# Side-chain swaps in a minibinder against a bacterial toxin glutamine deamidase domain

The surface that this binder covers is made mostly of loops, edged by a short helix and a piece of strand. It offers aromatic rings, small aliphatic groups and a good deal of exposed backbone. The target is a bacterial protein containing a toxin glutamine deamidase domain, and the binder is a helical minibinder of 90 residues. All structures and outcomes described here are computed, and none is measured.

Target sequence: MRVSGGSVASGAPGSALAAAAAGSNPTGSVINCGNIIDAVVARLDGSDLNATATAEGDGTFNEIEQRLGTSLEWGQSLDEAYSQVQARGPGTMAVVGIAYSGGTASHVVIIANDRGTVGIVEGQDWGPGQGAGVIRDPAAANARYNSDGGSDIGIGIIPPRG

Starting binder: RSLEEEFDEFIKFIKKALEEIAKKNPEELEQFIAQMQNMFDSLKKRVEEMDDDDDEEYVKEMKEILEKFKPFLEELKEKHKKLLEEQGSE

The predicted pose of the binder on its target:
Amino acid sequence: MRVSGGSVASGAPGSALAAAAAGSNPTGSVINCGNIIDAVVARLDGSDLNATATAEGDGTFNEIEQRLGTSLEWGQSLDEAYSQVQARGPGTMAVVGIAYSGGTASHVVIIANDRGTVGIVEGQDWGPGQGAGVIRDPAAANARYNSDGGSDIGIGIIPPRG
Amino acid sequence: RSLEEEFDEFIKFIKKALEEIAKKNPEELEQFIAQMQNMFDSLKKRVEEMDDDDDEEYVKEMKEILEKFKPFLEELKEKHKKLLEEQGSE
């Protein structure tokens, strides 16, 4: 584990992502994505390896930016999110904001690099075939979050803690 | 647990969440419905990408789930429309 500041988690590269996806959302809520990313960040930066999200209490993109010390750069793509986090190297975390076409729906997740394995950490279970988990393939991410090609993607690198 | 059981549990959870959202705010209901539409669209795309090498029974079950999901999504849209009429929103 290369995230510092807390208990050391061991395992293969990507295992910290899988643990965060599996453990961050015990209520099973699908309306709490902003709370999930807070729990995921706390798990991945080592400040609370057991962090969990409550069922409600989401927040706007502006509130998320303020909480995580980042600014979402919109007009991006999911492919670019994987490329940037891979290029910046192990330990990198970023917020991925998803504004669906039509302008009313949004979603937010963390993409992170755990010792060379890059993946989106999705804590929400959207039913069969679309469960909670780590999405390592950009094509799968596009199918889930940008199926009609009309999603606007925001990327905000989370500053290292330090 | 079977795929149909997983889907039935998912729908139960969604109906419970819908009851809470519908009490609060038509904008939140609209966002919830748009998320459900996106979940349906992504599942549909996954099923469309399945080929002859995939397990035929799994493909059949996923298609049956899509057939159940579509009318549920239409029901949500009708509930949203009625909520907007009650609150005087667009």
């Amino acid at each position: 584990m290369r995230v510092s500041g807390g208990s050391v988690a061991s395992g293969a590269p990507g295992s910290a992502l899988a643990a965060a996806a599996a453990g961050s959302n015990p209520t099973g809520s699908v309306i709490n994505c902003g709370n999930i990313i807070d729990a995921v960040v706390a798990r991945l930066d080592g400040s609370d390896l057991n962090a969990t999200a409550t069922a409600e209490g989401d927040g706007t993109f502006n509130e998320i930016e303020q909480r995580l010390g980042t600014s979402l750069e919109w007009g991006q793509s999911l492919d670019e999110a994987y490329s940037q986090v891979q290029a910046r190297g192990p330990g990198t975390m970023a917020v991925v904001g998803i504004a669906y076409s039509g302008g009313t729906a949004s979603h937010v997740v963390i993409i992170a690099n755990d010792r060379g394995t890059v993946g989106i950490v999705e804590g929400q279970d959207w039913g069969p075939g679309q469960g909670a988990g780590v999405i390592r393939d950009p094509a799968a991410a596009n199918a889930r979050y940008n199926s009609d090609g009309g999603s606007d993607i925001g990327i905000g690198i989370i500053p290292p803690r330090g | 647990r079977s795929l149909e059981e997983e889907f039935d549990e998912f729908i139960k959870f969604i109906k419970k969440a819908l009851e809470e959202i519908a009490k609060k705010n038509p904008e939140e209901l609209e966002q919830f419905i748009a998320q459900m539409q996106n979940m349906f669209d992504s599942l549909k795309k996954r099923v469309e990408e399945m080929d002859d090498d995939d397990d035929e029974e799994y493909v059949k079950e996923m298609k049956e789930i899509l057939e159940k999901f579509k009318p549920f999504l239409e029901e949500l849209k009708e509930k949203h429309k009625k909520l907007l009429e009650e609150q005087g929103s667009e």

At the outset, the binder's first helix runs past the target's Gly28 to Ile31 and Trp126 to Pro128. The second reaches target residues including Tyr100, Thr104, Gln130 and Arg144, and the third touches the target's Pro128. Each round makes one swap in the running best and compares the result with it.

## Round 1: F32W

F32W, in the second helix, ranks lower than the starting design. The binder's Phe32 rests against the target's Ile31, whereas the tryptophan variant has no reliably predicted placement. The larger ring may not fit, and phenylalanine stays.

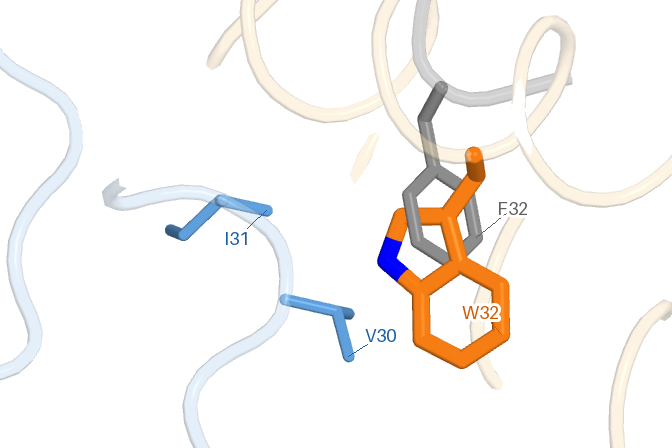
F32W beside the target's Val30 and Ile31, with the old side chain gray, the new one orange and target residues blue. Here and below, any dashes link polar atoms that lie close in one sampled model; the discussion ignores those that don't recur across predictions.

## Round 2: N38H

N38H, also in the second helix, ranks far higher and becomes the running best. Asparagine touches only the target's Tyr100. Histidine keeps that contact, adds the target's Trp126 and Tyr145, and hydrogen-bonds to the backbone of its Arg144. A polar ring seems well suited to a site that combines aromatic walls with an available backbone group. Elsewhere, the binder's Glu6, Ala17 and Lys45 gain contacts.

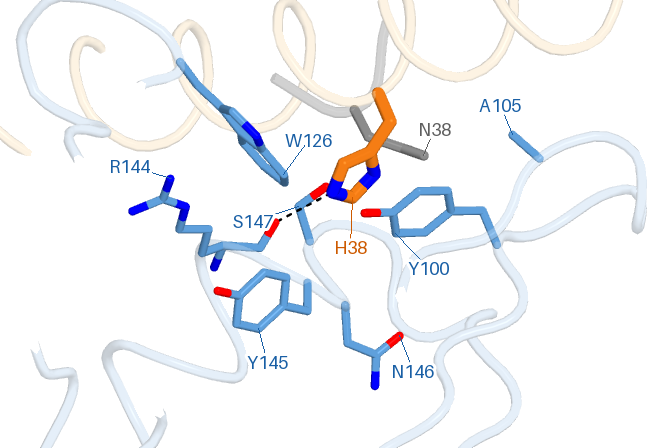
N38H among the target's Tyr100, Trp126, Arg144 and Tyr145.

## Round 3: F10Y

With F10Y in the first helix, the design is far inferior by the score. The binder's Phe10 lies on the target's Trp126 and Gly127, but the tyrosine variant cannot be placed with confidence. The added hydroxyl is plausibly hard to accommodate here, and the swap is dropped.

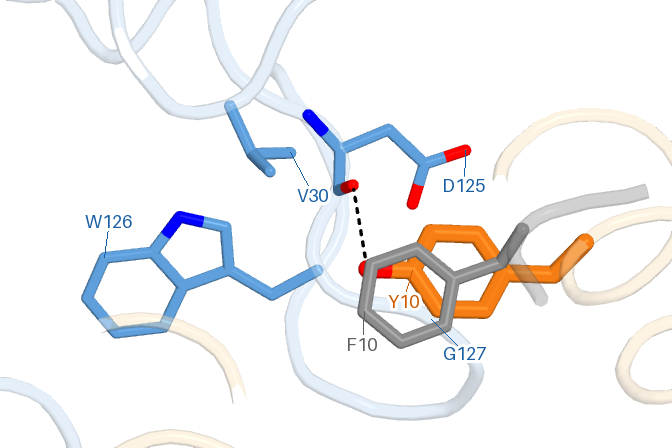
F10Y near the target's Val30, Asp125, Trp126 and Gly127.

## Round 4: R46L

R46L, in the second helix, ranks higher and is carried forward with N38H. The binder's Arg46, hydrogen-bonded to the target's Gly129 in the starting design, only grazes it by this stage. Leucine settles against that glycine, although the binder's Ile14 and Leu43 lose contacts. Glycine leaves the backbone exposed, and a compact nonpolar group may cover it better than a long, charged one.

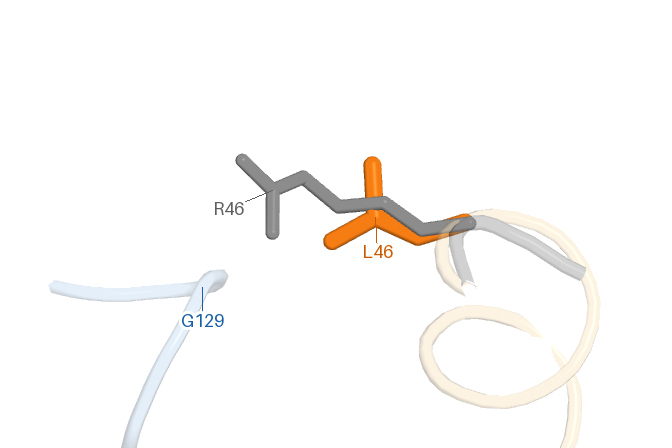
R46L next to the target's Gly129.

## Round 5: M39A

Making the M39A swap in the second helix leaves the design ranked far lower. Both residues touch the target's Trp126 and hydrogen-bond through their backbone to its Gln130. Alanine offers much less surface, however, and probably leaves space unfilled. Contacts also shift elsewhere, with the binder's Leu3 and Ala17 losing theirs. Methionine is retained.

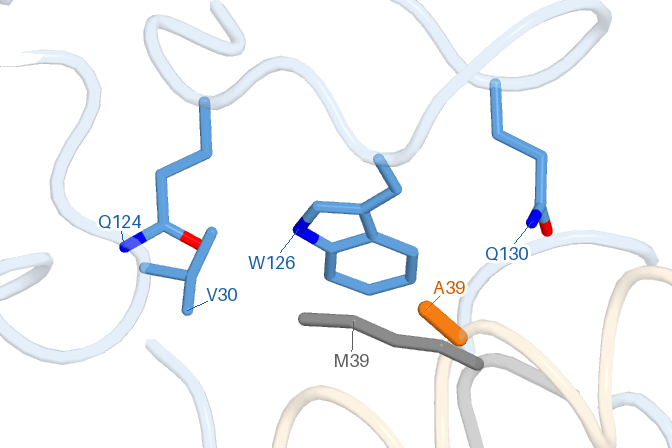
M39A with the target's Val30, Gln124, Trp126 and Gln130.

## Round 6: M39I

M39I is inferior by the score too, though by less. The same contacts with the target's Trp126 and Gln130 survive, while the binder's Leu3, Ala17 and Glu30 lose their partners. Isoleucine restores bulk but branches close to the backbone. Together, the two swaps suggest that the site prefers the length and flexibility of methionine, which stays.

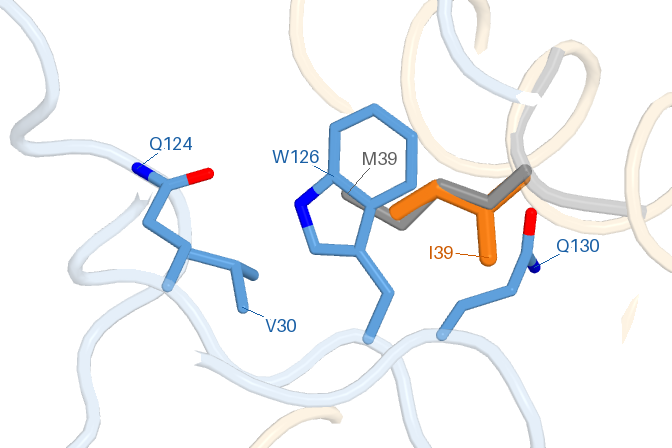
M39I with the target's Val30, Gln124, Trp126 and Gln130.

## Round 7: F10Y

F10Y, now made on the design carrying N38H/R46L, again ranks far lower and is discarded. Phenylalanine here touches the target's Val30, Asp125, Trp126 and Gly127. Tyrosine gains a hydrogen bond to the Asp125 backbone but gives up Val30, and the binder's Leu3, Glu6 and Ala17 lose contact. The new bond apparently does not pay for disturbing the first helix.

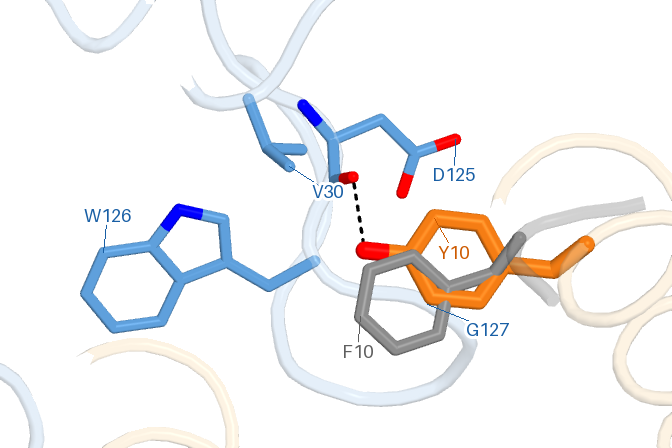
F10Y against the target's Val30, Asp125, Trp126 and Gly127.

## Round 8: L46N

By the score, L46N is far inferior. Leucine covers the target's Gly129, whereas asparagine leaves it and merely brushes the target's Ala143. The binder's Leu3, Glu6 and Ala34 also lose contacts. A small amide seems a poor replacement for nonpolar cover, so leucine remains.

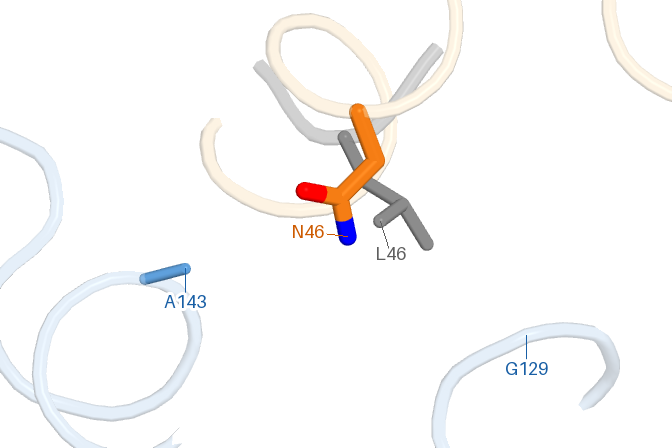
L46N near the target's Gly129 and Ala143.

## Round 9: L43I

L43I, in the second helix, ranks far lower and is set aside. The binder's Leu43 makes only glancing contact with the target's Pro128 and Gln130, yet the variant yields no dependable binding arrangement. Those light contacts do not explain the loss. Isoleucine's branching may instead upset the binder's own helix packing.

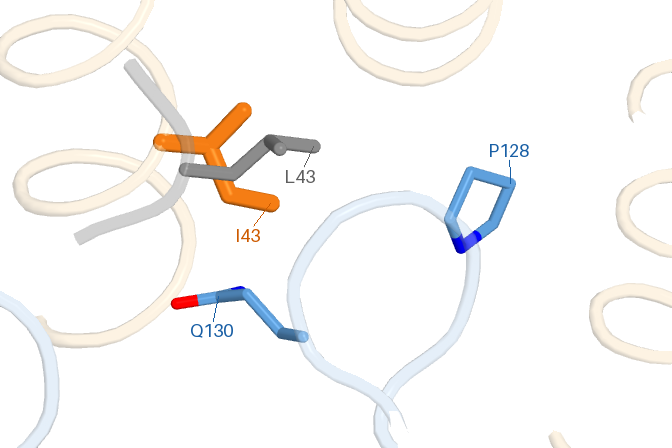
L43I, laid onto the earlier design's pose, near the target's Pro128 and Gln130.

## Round 10: Q31I

The Q31I variant, altered in the second helix, ranks lower and is not kept. Glutamine leans on the target's Thr104, which isoleucine scarcely reaches, and the binder's Leu3 and Ala17 lose contacts. A longer, polar side chain may suit this threonine better.

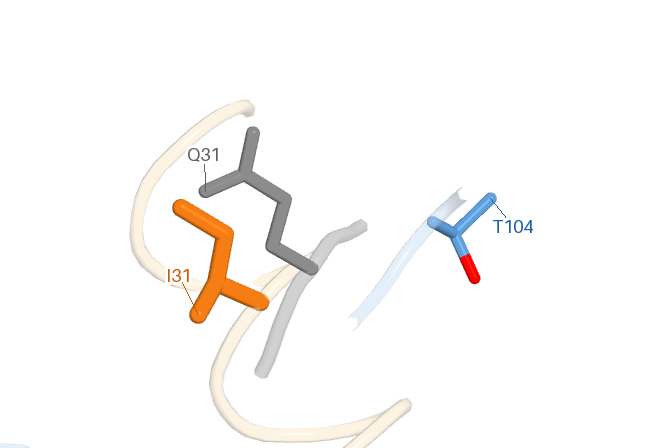
Q31I beside the target's Thr104.

## Round 11: L46Y

L46Y is far inferior by the score. Leucine's contact with the target's Gly129 gives way to a complex with no trustworthy pose, perhaps because the ring is too large. Set beside arginine and asparagine, this points to a medium-sized aliphatic residue, and leucine stays.

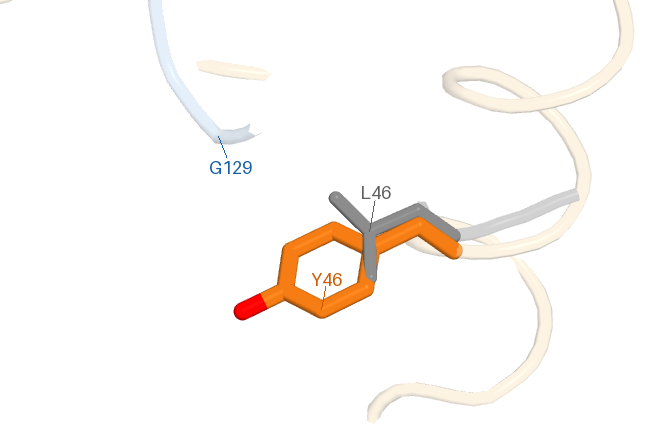
L46Y, laid onto the earlier design's pose, by the target's Gly129.

## Round 12: E30Q

E30Q, in the second helix, ranks about level with the running best, which is unchanged. Glutamate touches the target's Thr104 and glutamine hardly does. Neither that contact nor the negative charge appears to matter much.

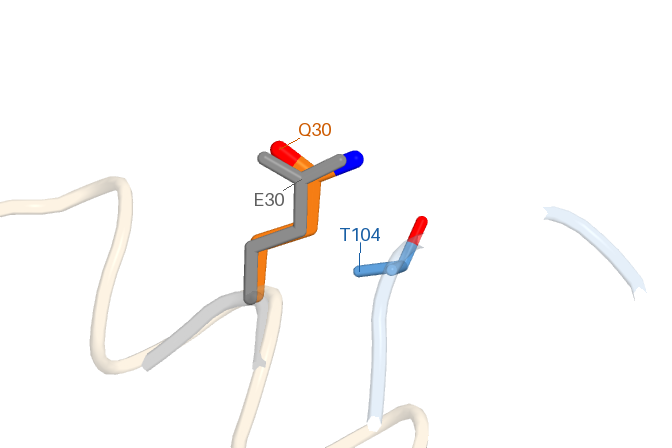
E30Q beside the target's Thr104.

## Round 13: Q31E

Q31E leaves the ranking essentially unchanged and is not adopted. Glutamate keeps glutamine's contact with the target's Thr104 and adds its Ala105. Since isoleucine ranks lower here, the position seems to favor a long polar side chain, charged or not.

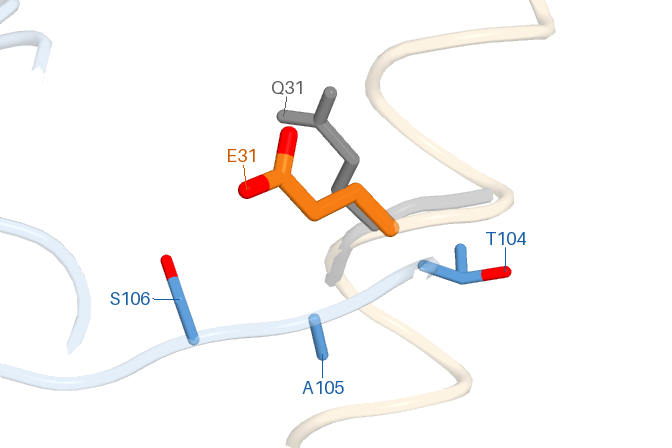
Q31E with the target's Thr104, Ala105 and Ser106.

## Round 14: K45M

K45M, in the second helix, ranks far lower. Lysine lies against the target's Ser147 and hydrogen-bonds to its backbone. Methionine preserves the contact but lacks the amino group that donates the bond, a likely cause of the drop. The binder's Leu3, Glu6 and Gln31 also lose contacts, and lysine is kept.

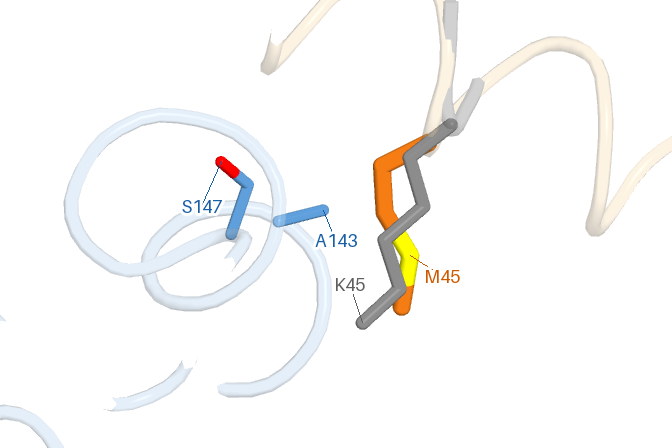
K45M near the target's Ala143 and Ser147.

## Round 15: F7I

The first-helix swap F7I is far inferior by the score and is dropped. Both side chains touch the target's Pro128, while elsewhere the binder's Ile14 gains a contact and Ala17 loses one. These changes explain little. Aromatic faces often stack well on proline rings, which may be what isoleucine cannot reproduce.

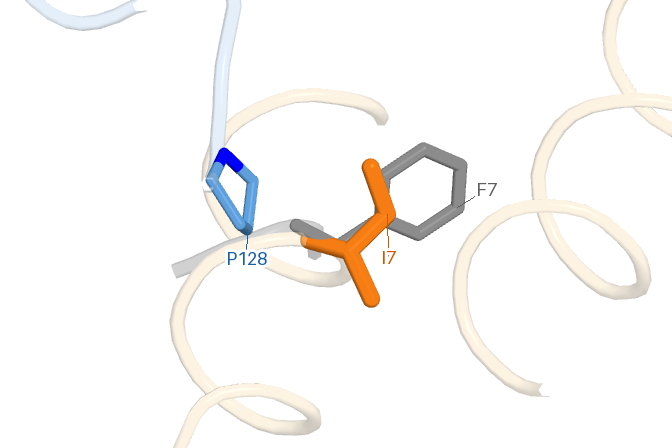
F7I against the target's Pro128.

## Round 16: K24L

With K24L, in the loop after the first helix, the design ranks far lower. The binder's Lys24 forms a salt bridge with the target's Glu56, while leucine finds no lasting partner. The binder's Glu6, Ala17 and Leu46 lose contacts too. Lysine, which stays, may also offset repulsion between that target glutamate and the binder's Glu20.

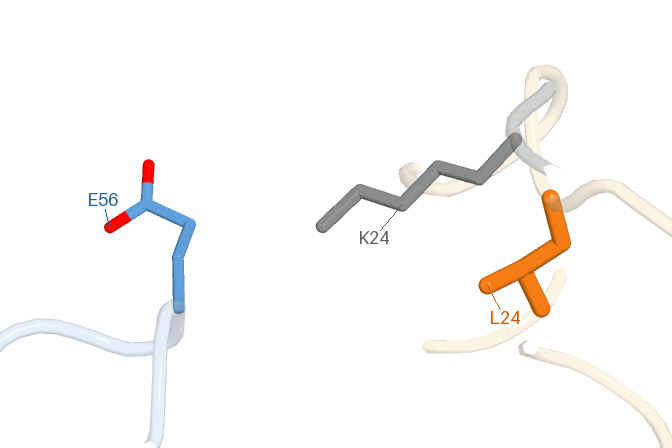
K24L near the target's Glu56.

## Round 17: F13R

F13R, in the first helix, is superior by the score and becomes the running best. Phenylalanine simply rests on the target's Gly28. Arginine keeps that contact, hydrogen-bonds to the backbones of the target's Gly28 and Asp125, and forms a salt bridge with Asp125. Its guanidinium group thus links two target loops, probably using polar groups that a phenyl ring cannot satisfy. The binder's Leu43 also regains contact with the target's Gln130.

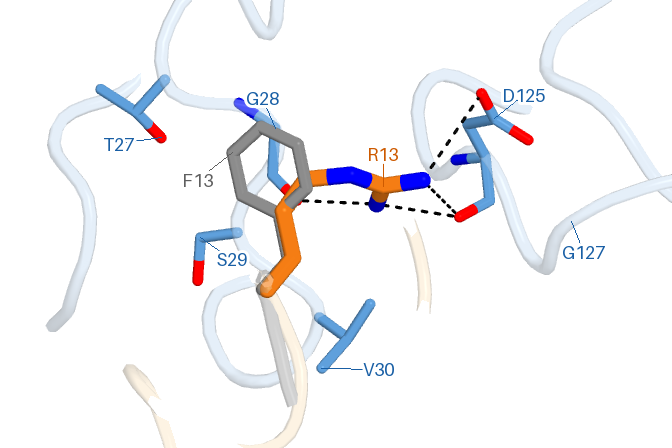
F13R among target residues including Gly28, Ser29, Asp125 and Gly127.

## Round 18: L43F

L43F ranks about the same as the running best, so leucine remains. Leucine touches the target's Gln130, while phenylalanine only skims it and Pro128. Tolerance of this ring suggests that the earlier trouble with isoleucine concerns branching near the backbone more than size.

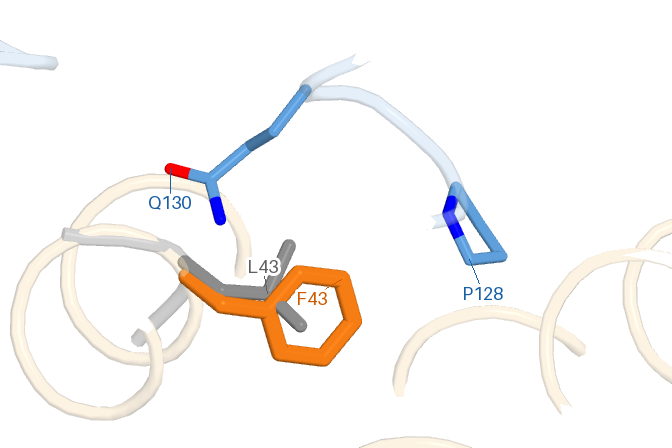
L43F near the target's Pro128 and Gln130.

## The resulting design

The overall best carries F13R/N38H/R46L. It ranks far higher than the starting design, and its interface is predicted with confidence.

Final binder: RSLEEEFDEFIKRIKKALEEIAKKNPEELEQFIAQMQHMFDSLKKLVEEMDDDDDEEYVKEMKEILEKFKPFLEELKEKHKKLLEEQGSE

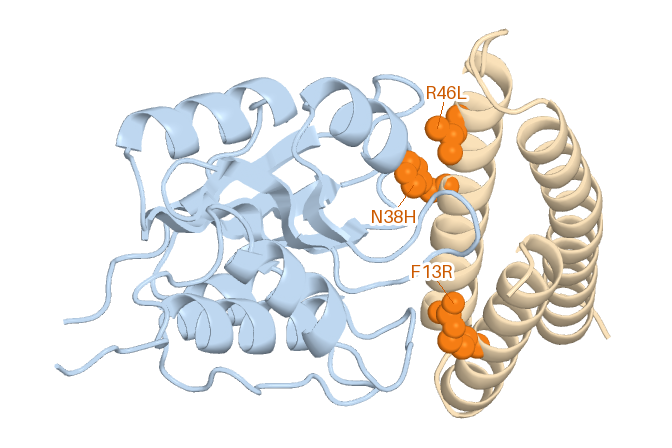
The final complex, with the target pale blue, the binder pale orange and the side chains that differ from the start as orange spheres.

## What this target wants from a binder

The predictions favor close-fitting cover for the target's loop from Trp126 to Gln130. On the binder, this means phenylalanine at position 7 against the target's Pro128 and at position 10 against its Trp126 and Gly127. It also means a flexible methionine at 39 beside the target's Trp126 and a medium-sized leucine at 46 over its Gly129. The binder's Phe32 covers the target's Val30 and Ile31.

Around this cover, the predictions favor polar groups with specific partners. The binder's His38, the largest single gain, sits among the target's aromatic rings and bonds to the Arg144 backbone. The binder's Arg13 engages the target's Gly28 and Asp125, and its Lys45 bonds to the target's Ser147 backbone. Lysine is also preferred at binder position 24, although its salt bridge to the target's Glu56 is not evident in the final model. Binder positions 30 and 31 accept either glutamate or glutamine, and 43 accepts leucine or phenylalanine.

The predictions disfavor larger rings at binder positions 10 and 32, isoleucine at 7, 31, 39 or 43, alanine at 39, asparagine or tyrosine at 46, and nonpolar replacements for the lysines at 24 and 45.